Engineer: The target is a putative restriction endonuclease domain-containing protein from Verrucomicrobiota: MSAALKLDPRPPKWTVQDYLEAEKTSEVRHEFVAGDLYAMAGASEDHNFISLNIAAAIRNHLRGKPCKVFIHDMKVHVFANLTLFYYPDVMVVCDPEDTERYYKTRPRIIVEVVSSSTLNTDTREKLITFIQLPSLEEYVLVEQDSMTVTVHHRSKNWLPDVLTGADAVLELSSIGFSLPLREVYEGVFPK

The starting design is a 65-residue minibinder: RELTDQEILSELLEFLAENYPDDFKAFMRSAAAGEMTLEAIFAQMREFNATSPIGREFLEELRRR

Structure prediction before any mutation:
């Protein structure tokens, strides 16, 4: 019974150091939650197209500015006391003091590309974690199965702003960026 | 000083992830199913702390710190 009493000792948890080292050579990326590893599934062609369209547009917008954009393979680290590592699909970092080479701790924007199966699980659960990051200004969920984008803004107390259709415009005011959904979904819709 | 709701949430998430990983996942999923504002999440945290044995254990541990 797992009531209020502590259970039997669990298998040894991974240390952060061992996780970061193992992840450098792993064939599969893992999310890290307080010593537990969770393997990430591979992504579809549509997922890749959407991630690339957004990241490329943001990168072009940020050229010559002090912000960096990352796609897929840069970890975000959350909670100093509760050590969590995730891999956002697109991440923007504008803080020059965020100097770690293998993970970031001060993202301004996080974008997740989701399917219908993941929209109600991992990515929405991550929002609760990510809003703990003082630097975060926007969290964006981009559905790959419809032209639907949900933006959560810190300035709006994280209330969702739902965008639908090709003529709707994704606005990331924290970096002065906008992108019509037709461009977000280029190569994906229309089917 | 009294901890803010934000600080309490951070402590609760750490406590659950370390000691009750299944309940950590359940809390995150339940919170994600609702309204995703800080106010709504804090309300769910307060409800969890007030009504569950694990939440009461957490509050007792927090007071000892």

How does it sit?

Analyst: Every structure and binding outcome here is a computer prediction, not a measurement. Binder helix 1 lies against target F79, N81 and L82 and hydrogen-bonds to Q132. Helix 2 runs from target R10 and V33 to the helix carrying T121, R124, E125 and I128. The following loop and helix 3 cover a hydrophobic patch that includes target L127, I128, I131 and W158.

Engineer: What does the mutation Q6R do in helix 1?

Analyst: Predicted binding is weaker. Q6 hydrogen-bonds to target Q132, whereas the arginine variant cannot be placed reliably, so its contacts are unknown.

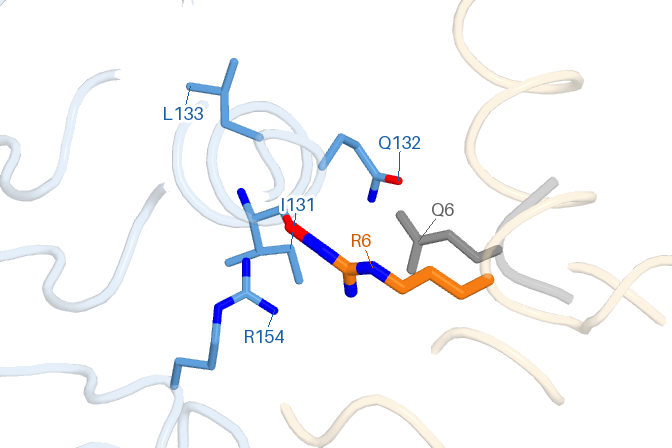
Q6R near target I131, Q132, L133 and R154, with the old side chain gray, the new one orange and target residues blue. Only one of the repeated predictions is pictured each time, with dashes for its possible hydrogen bonds; the text goes by what most predictions agree on, which may be fewer bonds.

Engineer: And Q6Y?

Analyst: It also ranks lower, with an uncertain pose. Both replacements are bulkier than glutamine, whose neutral amide may be the better partner for target Q132.

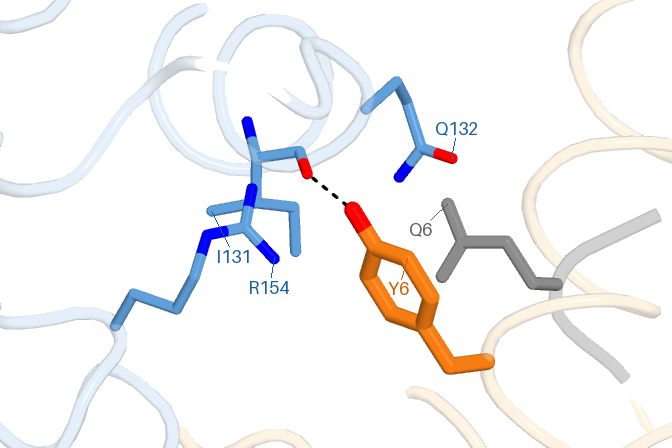
Q6Y beside target I131, Q132 and R154.

Engineer: What about E18Q in helix 1 with I41W in helix 3?

Analyst: Predicted binding is much stronger, and this variant becomes the baseline. E18 only grazes target R10 and N81, while Q18 hydrogen-bonds to N81 and rests against it and T83. I41 meets only target I128, but the broad tryptophan ring spans L127, I128 and I131. Elsewhere, binder K25 gains a salt bridge to target D36, though near the like-charged K13. Either mutation, or both, could account for the gain.

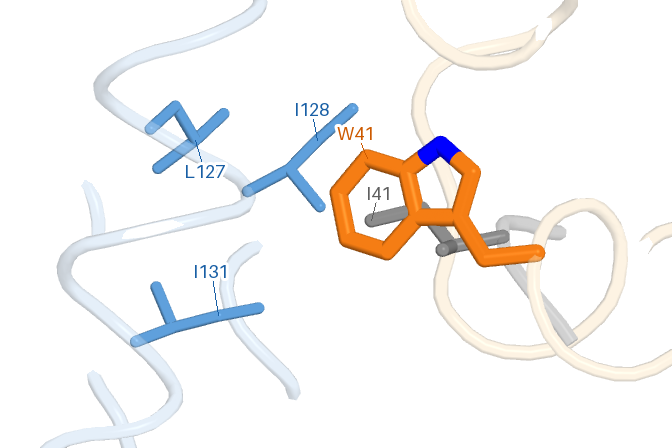
I41W with target L127, I128 and I131.

Engineer: From there, how does P21V fare, early in helix 2?

Analyst: It ranks far lower. Proline nestles against target K13 and A34, which valine hardly reaches, and binder R29 loses target T121 and D122. The rigid ring may help position the whole helix.

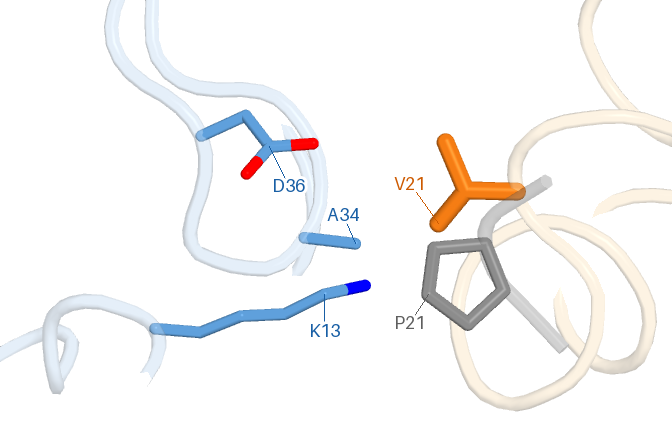
P21V near target K13, A34 and D36.

Engineer: Further along that helix, R29H?

Analyst: That weakens predicted binding. Arginine lies against target T121 and forms salt bridges with D122 and E125. Histidine, shorter and mostly uncharged, makes neither bridge, which probably explains the drop.

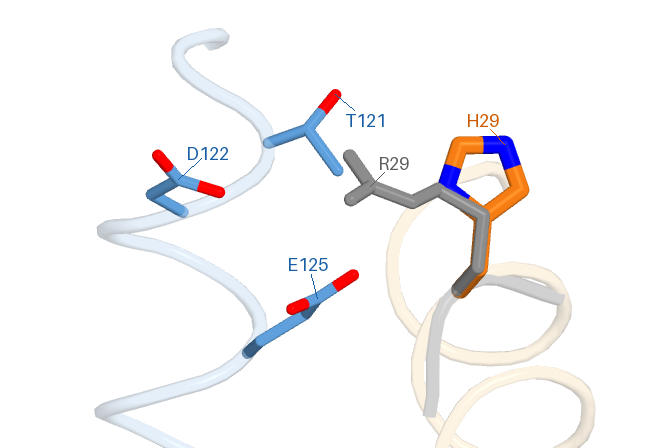
R29H with target T121, D122 and E125.

Engineer: Suppose helix 1 takes S10A and L13W together?

Analyst: The variant ranks far below the baseline. Position 10 stays marginal to the interface. L13 contacts target F79 and Q132; tryptophan keeps F79 but trades Q132 for I128 and T129, while binder R29 loses target T121 and D122. Extra bulk may shift the binder, though the two mutations' effects cannot be separated.

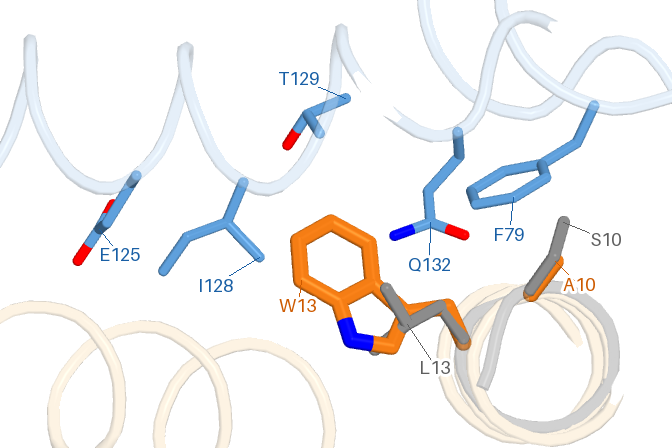
S10A and L13W among target F79, I128, T129 and Q132.

Engineer: What happens with A32M, late in helix 2?

Analyst: Predicted binding is much weaker. Alanine tucks against target R124 and E125, with a backbone hydrogen bond to R124. With methionine the binder docks differently, and that side chain meets target W158. The original site seems to lack room for it.

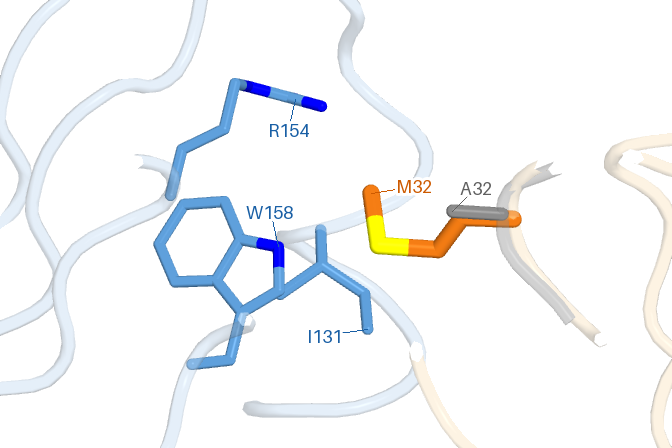
A32M near target I131, R154 and W158, with the old binder laid onto the new pose.

Engineer: And R29E?

Analyst: It ranks far lower, and no dependable pose emerges. Glutamate would face acidic target D122 and E125 in place of arginine's salt bridges. Repulsion could explain why it fares worse than histidine.

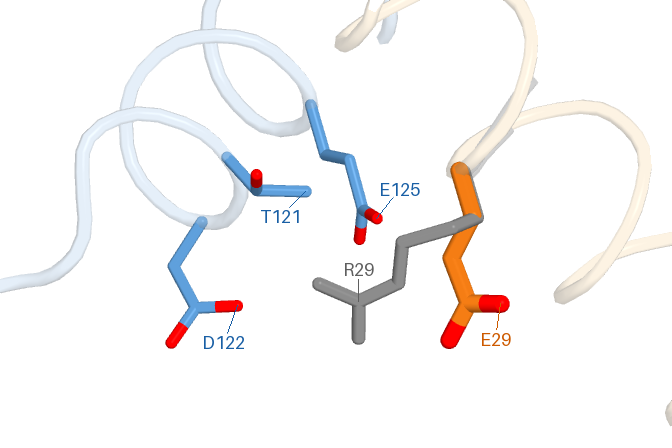
R29E laid onto the earlier design's pose, beside target T121, D122 and E125.

Engineer: How about F24L, also in helix 2?

Analyst: Predicted binding weakens sharply. Both side chains touch target L84, so the local contact doesn't explain it. Binder L9 and F27 gain target I128, but binder E14 loses a hydrogen bond to target N81's backbone, and binder R29 its bridge to target D122. The smaller side chain may let the helices settle differently.

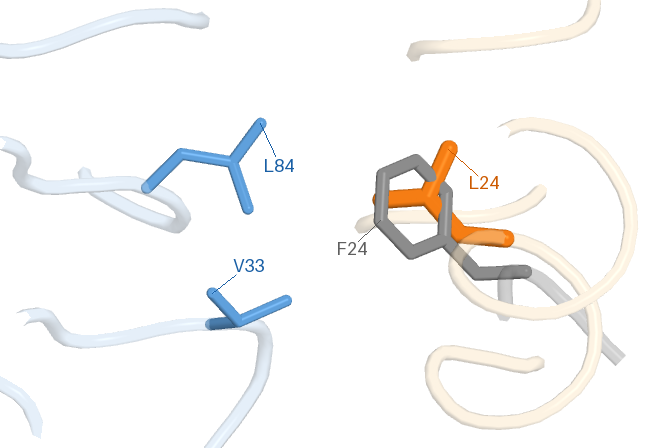
F24L with target V33 and L84.

Engineer: What comes of Q18S plus A32Y?

Analyst: A far lower rank, with no trustworthy placement. Serine may be too short to keep Q18's hydrogen bond to target N81, and tyrosine may crowd alanine's site by target R124. Crowding would agree with A32M, but neither mutation is isolated here.

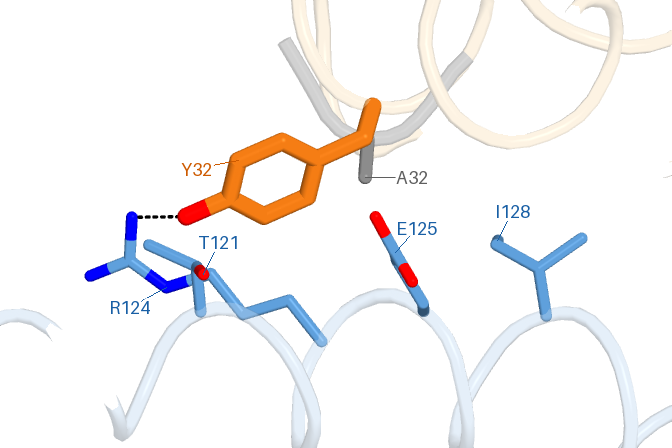
A32Y near target T121, R124, E125 and I128.

Engineer: Back in helix 1, E14T?

Analyst: This variant's predicted binding is far weaker. E14 leans on target F79 and hydrogen-bonds to N81 and the backbone of A80 and N81. Threonine merely brushes target N157, suggesting that holding the loop takes glutamate's reach and acceptor oxygens.

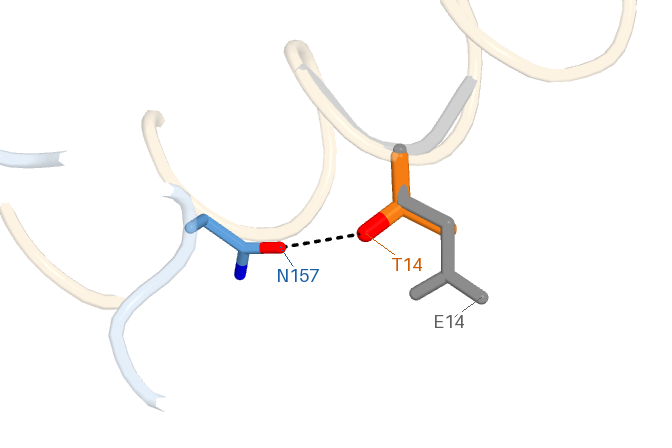
E14T near target N157, with the old binder laid onto the new pose.

Engineer: What does W41V do?

Analyst: It ranks much lower. Valine keeps target I128 but gives up L127 and I131. Binder L38 picks up target I131, yet binder K25 loses its bridge to target D36. A small, branched side chain probably covers too little of the hydrophobic patch.

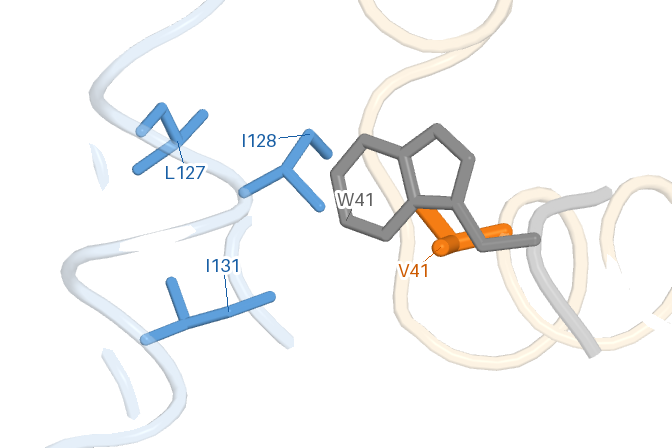
W41V with target L127, I128 and I131.

Engineer: And L9F, in helix 1?

Analyst: Predicted binding is stronger, making this the new baseline. Leucine scarcely reaches target Q132, while phenylalanine presses against both Q132 and I128. The ring likely buries more surface, even though binder W41 loses target L127.

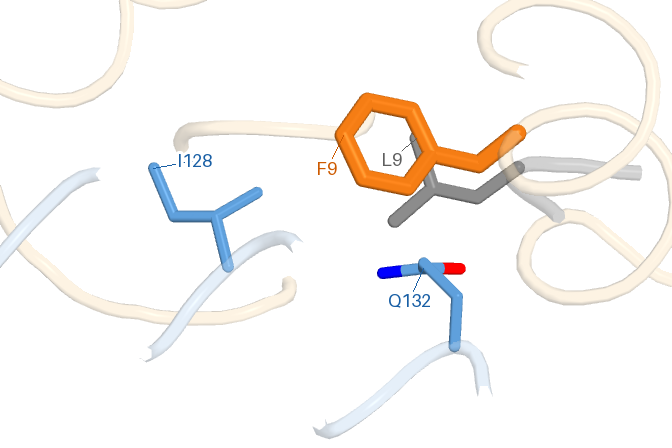
L9F beside target I128 and Q132.

Engineer: On that baseline, what about F24L with A31Y in helix 2?

Analyst: The pair ranks far lower and leaves the pose unresolved. In the baseline, F24 contacts target L84 and A31 just skims target I128. F24L alone hurts the earlier baseline, so tyrosine's share is unclear.

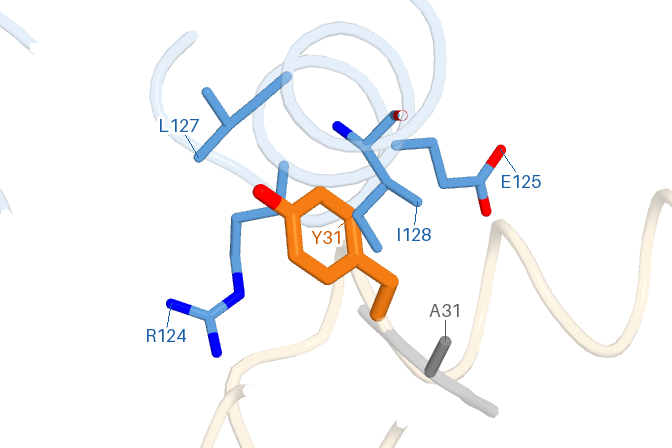
A31Y laid onto the earlier design's pose, near target R124, E125, L127 and I128.

Engineer: How does W41L compare?

Analyst: Predicted binding is about the same, and the baseline keeps tryptophan. Leucine retains target I128 and loses I131. Valine also touches only target I128, so those contacts don't explain their difference. Leucine's greater length, or binder F9 now sharing the patch, might compensate.

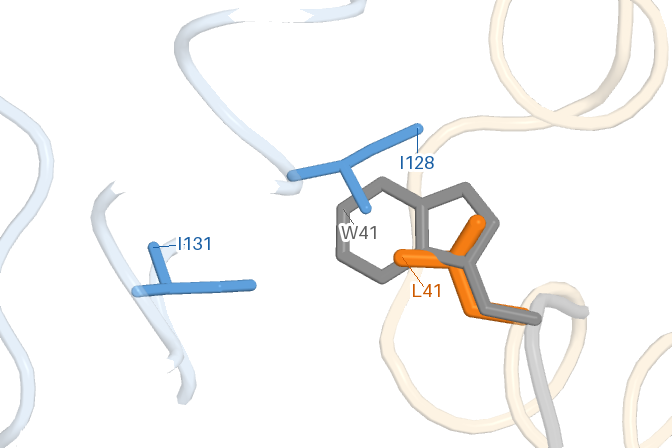
W41L with target I128 and I131.

Engineer: What if helix 2 carries M28Q and A31L?

Analyst: Predicted binding becomes much weaker. M28 lies across target E125, I128 and T129; glutamine keeps E125 and hydrogen-bonds to T129 but leaves I128, which binder L31 now contacts. Binder P21 and D22 also lose target K13. Burying a polar amide may be costly, or leucine may wedge the helix away.

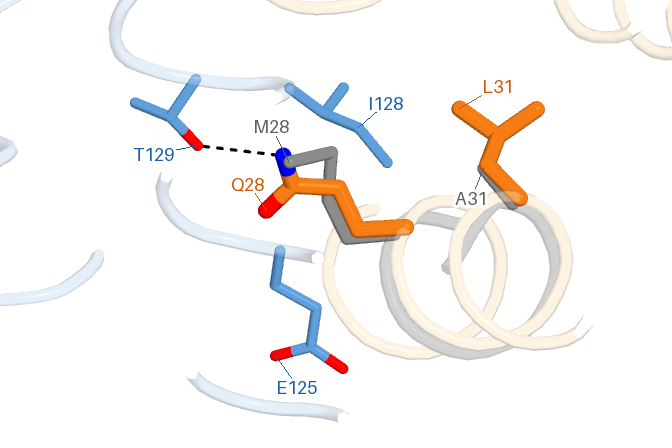
M28Q and A31L beside target E125, I128 and T129.

Engineer: And E14W with A17M in helix 1?

Analyst: That variant ranks far lower. Tryptophan contacts target F79, N81 and L82, and methionine reaches F79, T83 and L84 where alanine makes little contact. However, E14's hydrogen bond to target A80's backbone disappears, as does binder Q18's to target N81. Added hydrophobic contact apparently cannot replace those bonds.

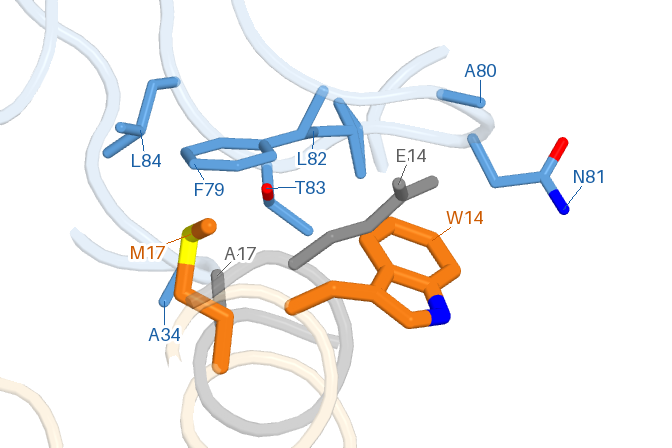
E14W and A17M among target F79, A80, N81, L82, T83 and L84.

Engineer: Which design ranks highest overall?

Analyst: The one carrying L9F, E18Q and I41W, with a confidently modelled interface and far stronger predicted binding than the start: RELTDQEIFSELLEFLAQNYPDDFKAFMRSAAAGEMTLEAWFAQMREFNATSPIGREFLEELRRR

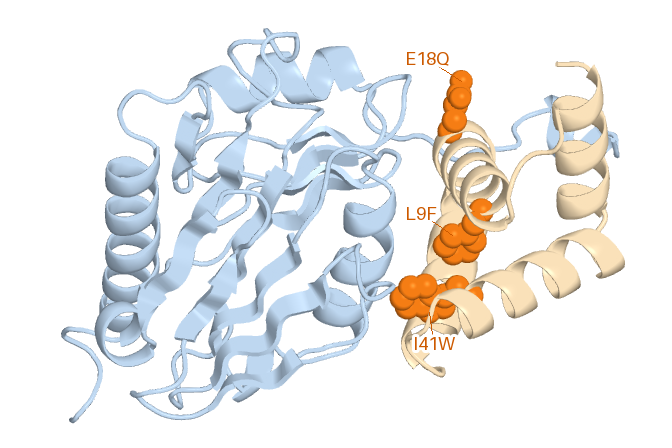
The final complex, with the target pale blue, the binder pale orange and the side chains changed by L9F, E18Q and I41W as orange spheres.

Engineer: So what does this target want from a binder?

Analyst: The predictions favor hydrophobic cover around target I128, supplied by binder F9, M28, M36 and tryptophan or leucine at 41. Around that, they favor matched polar partners: binder Q6 for target Q132, binder E14 and Q18 for the target's A80 and N81 loop, and a long, positive arginine at binder 29 for target D122 and E125. Helix 2 does best keeping rigid P21, aromatic F24 and small A32. The changes to avoid in the binder are bulk at 6 or 32, negative charge at 29, a side chain as small as valine at 41, and trading hydrogen bonds to the target loop for hydrophobic bulk.